# A nanobody against a bacterial phycobilisome protein

Target, a phycobilisome protein or one domain of it: MNKSQLLQTCNQLKQVSETAAMEYASKANKLVSEMNVLMLARPDIEALVGKENLAMMQDNHSNHIRFITSILKDFNSEVLVETILWVFRAYRSRGFSTNYWAAQLNTWVQLIECELTVASYNEVLPLYEWMQVNIPIFVKLSDEMLESPNN

Starting nanobody: EVQLVESGGRLVRTGGSLRLSCAASGFTFDIPVMGWFRQAPGKEREVVAAIDLEEDSAWHADSVKGRFTISRDNAKNTVYLQMNSLKPEDTAVYYCAAVFSYRGSGRLRFYWGQGTQVTVSS

The site is largely helical. Target V37, L38, L40 and A41 form a nonpolar ridge between acidic E34 and the loop at R42 and P43. A neighbouring helix supplies Q110, L111, E113, C114 and E115.

All structures and effects on binding here are computational predictions, not measurements. Numbering is sequential along each chain and follows no antibody scheme. Each design is made from, and compared with, the best so far, called the template.

## The ridge and its adjoining loop

The first design combines V33A, L53M, V99A and F110S. Binder V33, V99 and F110 all meet target L38, while L53 has no steady partner. The set is expected to lower affinity sharply, and no reliable pose emerges. Shrinking these side chains probably uncovers the ridge, though no single mutation can be blamed.

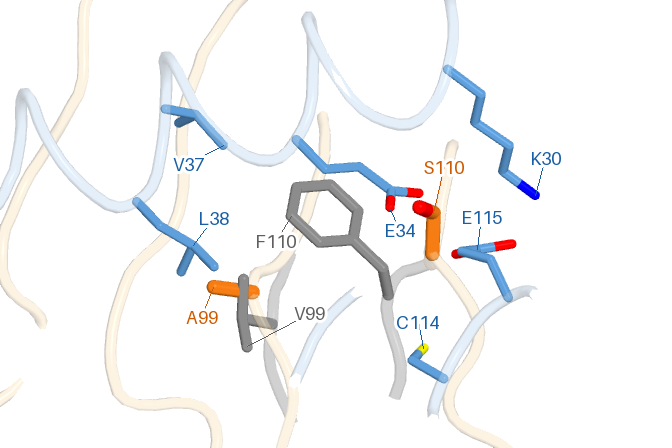
F110S and V99A, laid onto the template's pose near target E34, V37 and L38, with old side chains gray, new ones orange and target residues blue. Throughout, dashed lines are the polar contacts of just the one model drawn; the text follows the consensus of the predictions, so the two can differ.

S57Y enlarges a CDR2 serine that rests on target P43. The change seems to hurt predicted binding badly, leaving the nanobody's placement uncertain. This template may be unable to accommodate the ring.

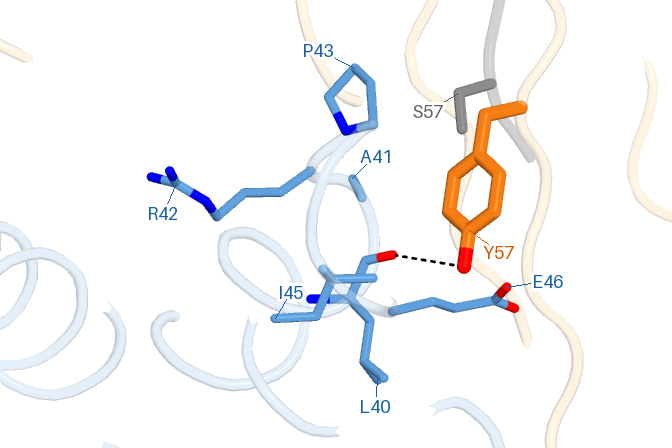
S57Y near target A41, R42 and P43.

E55R reverses the charge of another binder residue lying against target P43. It makes for a better predicted binder and enters the template. Arginine keeps the same contact, so packing offers no explanation, although positive charge may suit a site with several glutamates.

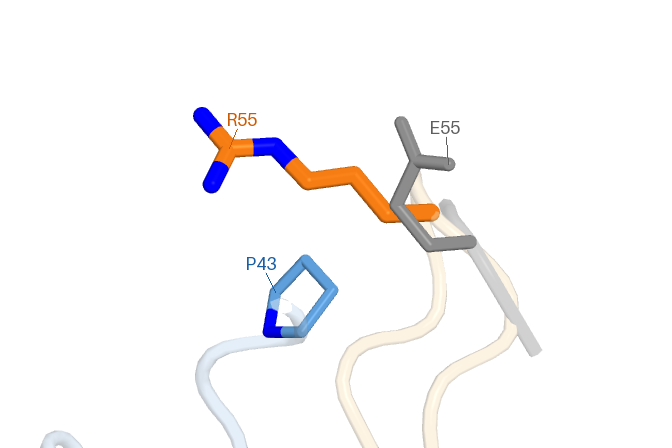
E55R beside target P43.

P32I replaces a CDR1 proline with no lasting target contact. Here the mutation raises predicted binding and is kept. Isoleucine finds no partner either, but binder V47 now meets target N36 and L40, and the backbone of binder G106 hydrogen-bonds to target Q110. Removing proline's backbone constraint may let the nanobody settle differently.

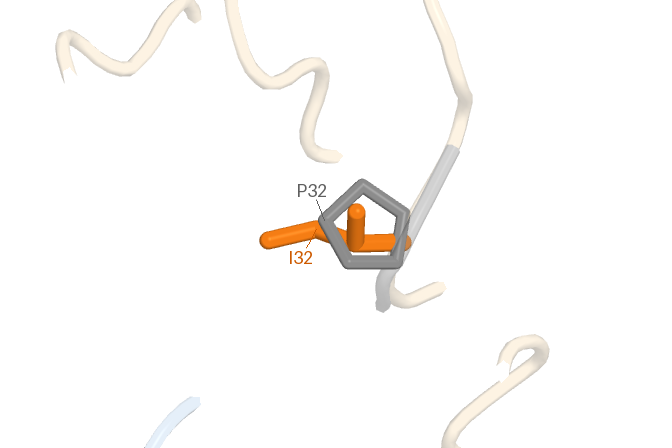
P32I, with no target residue close enough to draw.

F110A removes the binder ring that covers target E34, V37, L38 and L111. The predicted result is a large affinity loss, without a dependable pose. A methyl group presumably leaves too much of this patch bare.

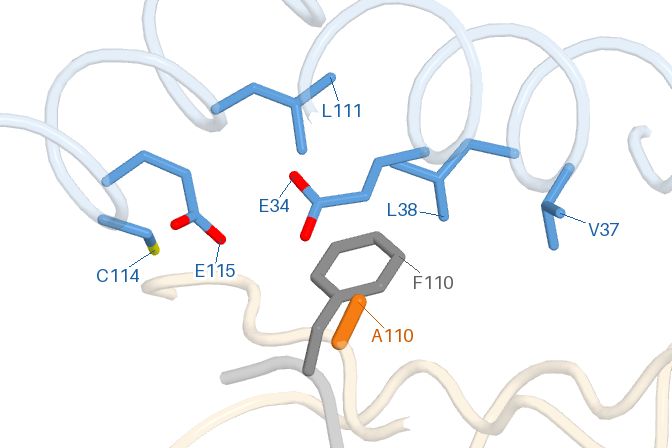
F110A facing target E34, V37, L38 and L111.

## The flanks of the interface

A50V, S57L and L108M alter binder residues that touch target A41, P43 and Q110, respectively. Together they are expected to weaken binding greatly. The complex is poorly defined, and crowding by the larger CDR2 side chains is only one possible cause.

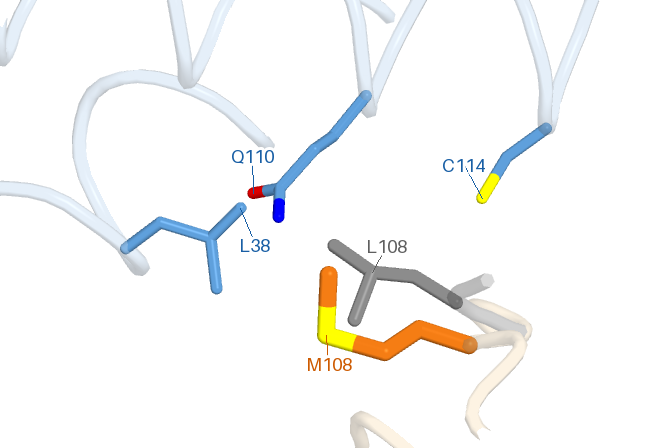
L108M near target L38, Q110 and C114.

G35L, W59H and R107Y come together. Binder G35 grazes target V37, W59 lies on target L40, and R107 forms a salt bridge with target E113. The combination seems very damaging to modelled binding and yields no trustworthy pose. Added bulk, a smaller ring and the lost charge could each contribute.

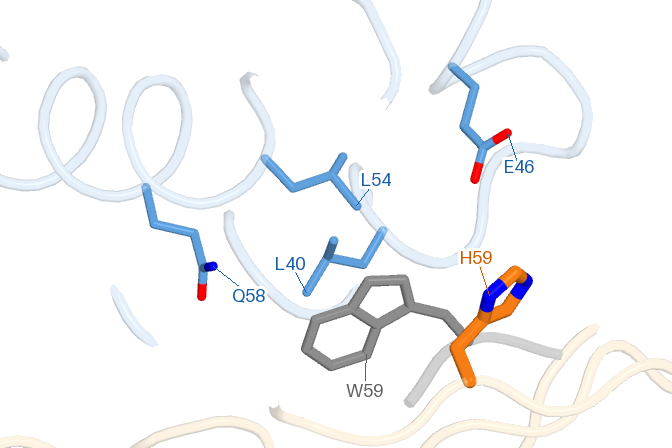
W59H near target L40, E46, L54 and Q58.

R109A shortens a CDR3 arginine that only brushes target C114. It makes for a worse predicted binder. Alanine retains that marginal contact, so the cause may be the loss of positive charge near the target's glutamates.

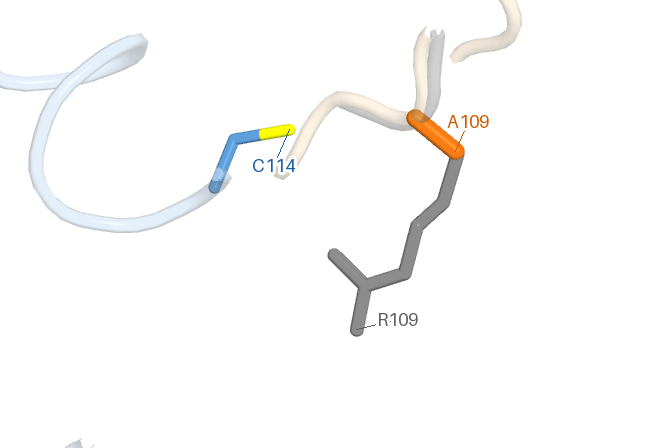
R109A beside target C114.

R109L puts a larger nonpolar group in place of the same arginine. Here the mutation lowers predicted binding, with target C114 still only grazed. Leucine's bulk does not substitute for arginine, which fits a role for charge in this template.

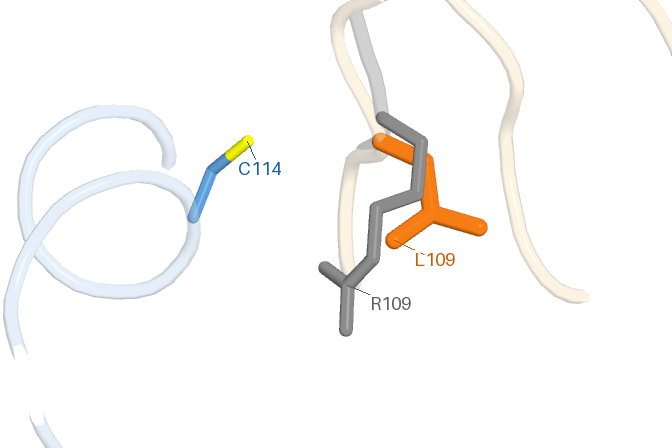
R109L beside target C114.

## Around target E34 and A41

The next design joins S57Y, V99F and F110S. Binder S57 touches target P43, V99 touches target L38, and F110 spans the patch around it. The prediction is an affinity gain, and this becomes the template.

Binder F99 now covers target E34, V37 and L38, while S110 hydrogen-bonds to target E34 and E115. Binder Y57 lies across target A41, R42 and P43. Elsewhere, binder W112 gains a hydrogen bond to target E34, and L108 reaches target L111. The ring at 99 apparently takes over the packing role, freeing position 110 for polar bonding. S57Y alone was strongly unfavourable in the starting design, so its effect seems to depend on its companions.

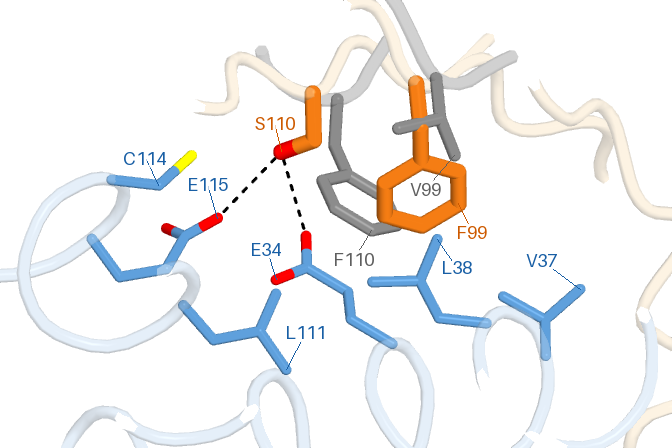
F110S and V99F facing target E34, V37, L38 and E115.

R109A is tried on this template, where the arginine still skims target C114. It is expected to leave affinity about intact and is not adopted. The contact is unchanged and does not explain why arginine now matters less.

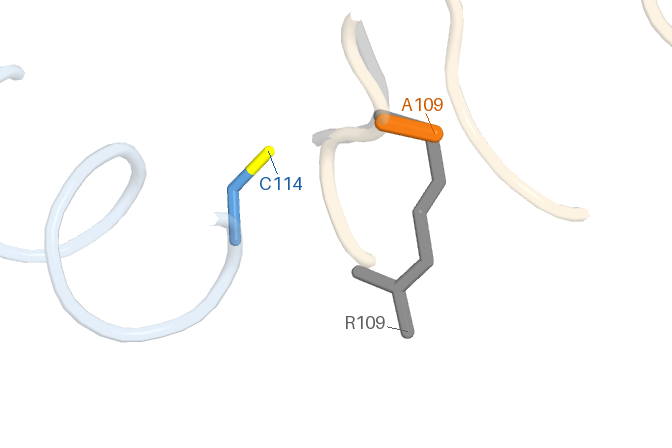
R109A next to target C114.

D52N neutralizes a binder aspartate in faint contact with target A41 and P43. The change seems to do little to predicted binding, and the template stands. Asparagine packs against target A41 and hydrogen-bonds to its backbone, perhaps only repaying the cost of displacing water.

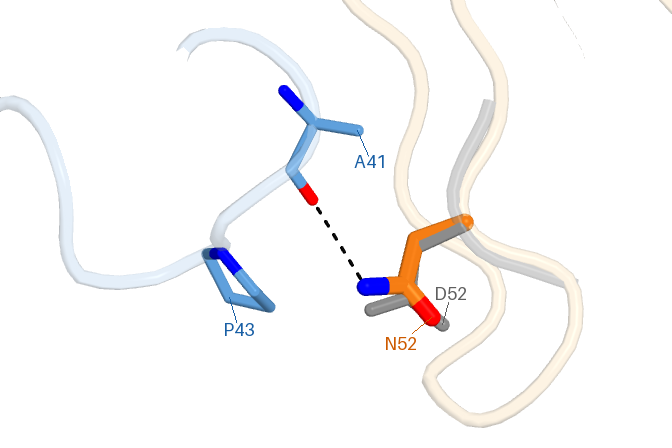
D52N near target A41 and P43.

R107K, R109Y and S110Y change the binder's salt bridge to target E113, its light contact with C114 and its hydrogen bonds to E34 and E115. They make for a much worse predicted binder with no convincing pose. Tyrosine at 110 may crowd binder F99, but its effect is not isolated.

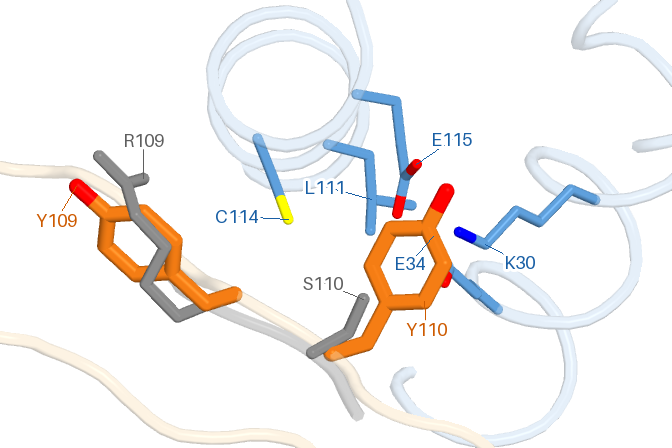
S110Y and R109Y, laid onto the template's pose near target E34, C114 and E115.

Another design carries V33A, D52R, Y102D and S110H. Binder V33 and D52 border target A41, Y102 has no steady partner, and S110 bonds to target E34 and E115. Here computed binding falls steeply, and the pose is unresolved. Histidine may fit poorly in serine's place, though the charge changes could also matter.

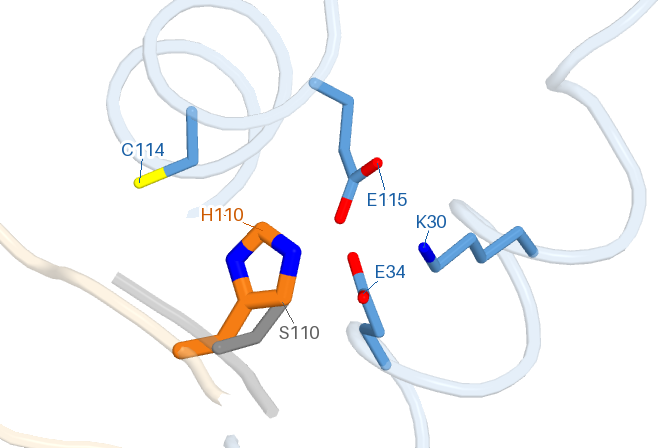
S110H near target K30, E34, C114 and E115.

## Packing along the two helices

F99I exchanges the binder ring over target E34, V37 and L38 for a branched side chain. A large affinity loss is predicted. Isoleucine retains only target L38, and binder W112 loses its hydrogen bond to target E34. New contacts, including binder W59 with target L54, do not compensate. The ring's reach seems to matter beyond hydrophobicity alone.

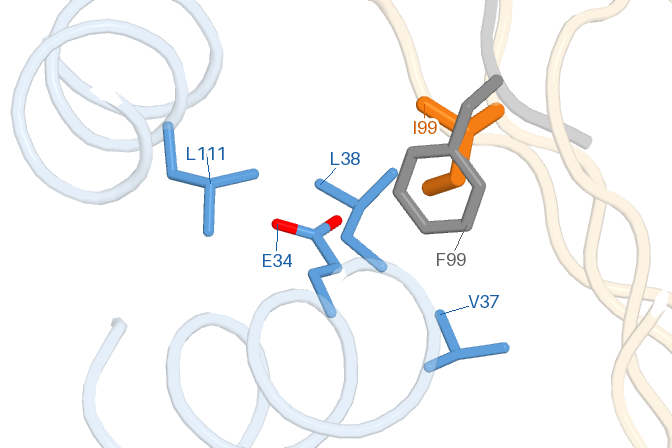
F99I facing target E34, V37, L38 and L111.

W59L replaces the binder tryptophan resting on target L40. It is expected to lower affinity greatly, and no credible pose remains. Leucine probably cannot match the broad surface of the indole.

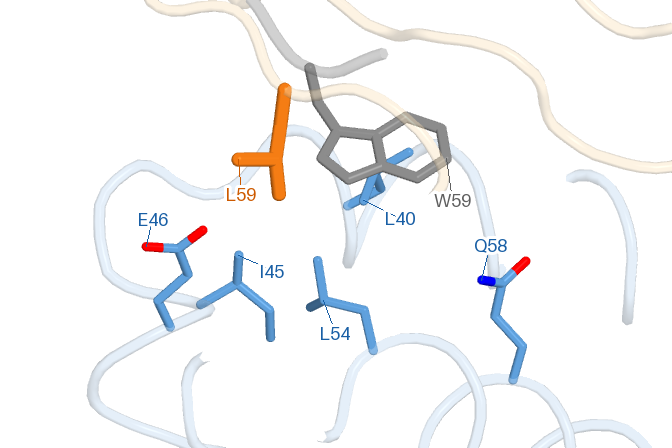
W59L near target L40, I45 and L54.

D52K, R107H, L108F and S110P alter the binder's light touch on target A41 and P43, its salt bridge to E113, its packing on Q110 and L111, and its bonds to E34 and E115. The set seems to hurt predicted binding severely. Binder K52 meets target P43, F108 adds target L38, and P110 rests on target E34 and C114, but the salt bridge and serine's hydrogen bonds vanish. Extra packing apparently cannot replace them.

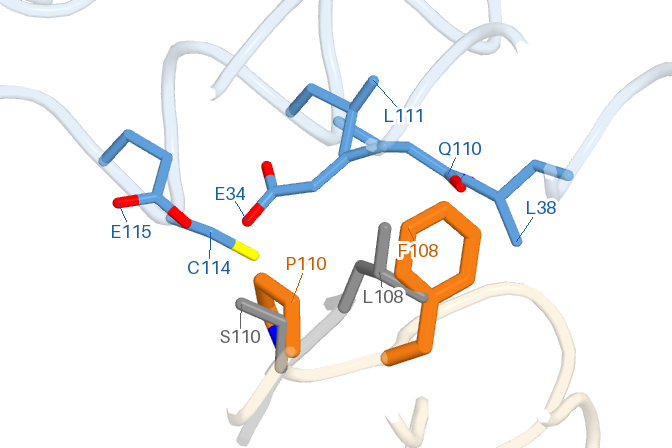
L108F and S110P near target E34, L38, Q110 and C114.

F29L, V33A, R55S and R109A are combined. Binder F29 has no regular partner, V33 meets target L38 and A41, R55 meets target P43, and R109 grazes target C114. They make for a better predicted binder, which becomes the template.

Binder L29 stays out of steady contact, while A33, S55 and A109 touch the target only lightly. Binder A50, D52 and Y57 gain packing on target V37, P43 and I45, respectively, as V47 loses its contacts. Smaller side chains may let CDR2 sit closer, but no one mutation can be credited.

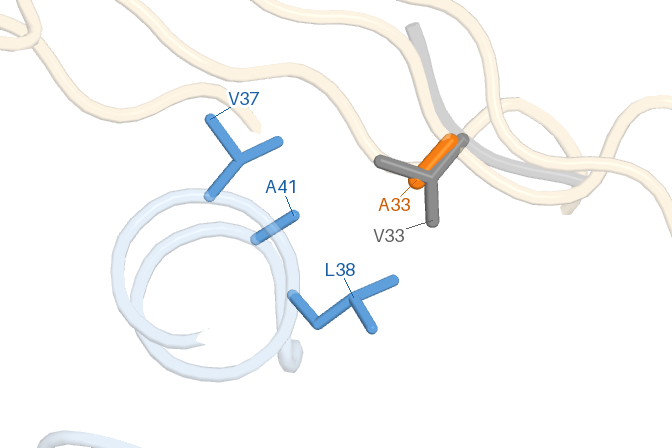
V33A near target V37, L38 and A41.

## The interface as a whole

This last template is the best design, with a confidently modelled interface and far better predicted binding than the start. It carries F29L, P32I, V33A, E55S, S57Y, V99F, R109A and F110S.

Final nanobody: EVQLVESGGRLVRTGGSLRLSCAASGFTLDIIAMGWFRQAPGKEREVVAAIDLESDYAWHADSVKGRFTISRDNAKNTVYLQMNSLKPEDTAVYYCAAFFSYRGSGRLASYWGQGTQVTVSS

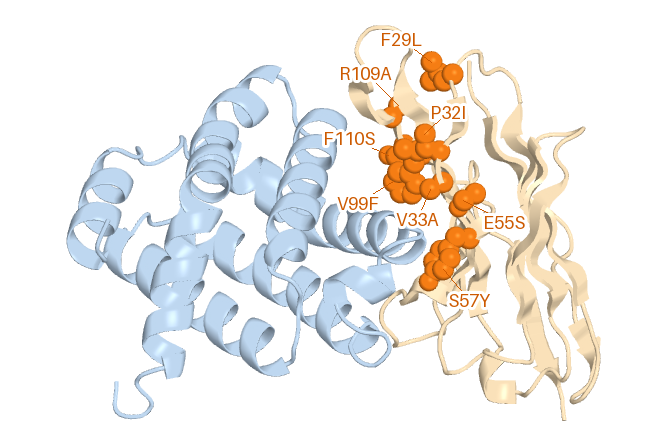
The final complex, with the target pale blue, the binder pale orange and side chains that differ from the start as orange spheres.

The predictions favor aromatic cover along the ridge and loop: binder F99 over target V37 and L38, W59 on target L40 and, in the company of F99 and S110, Y57 across target A41 to P43. Binder F37, A50 and W112 add packing along the ridge, and L108 meets target Q110 and L111. The acidic edge is best served by polar partners, with binder R107 pairing with target E113 and a small hydroxyl side chain, S110, bonding to target E34 and E115.

The predictions disfavor leaving both binder positions 99 and 110 without a ring, or shrinking W59. Every combination that replaces R107 or S110 also fares badly, although neither is tested alone. Effects at binder positions 57 and 109 vary with the rest of the design, so a mutation rejected once can be worth retesting when its surroundings change.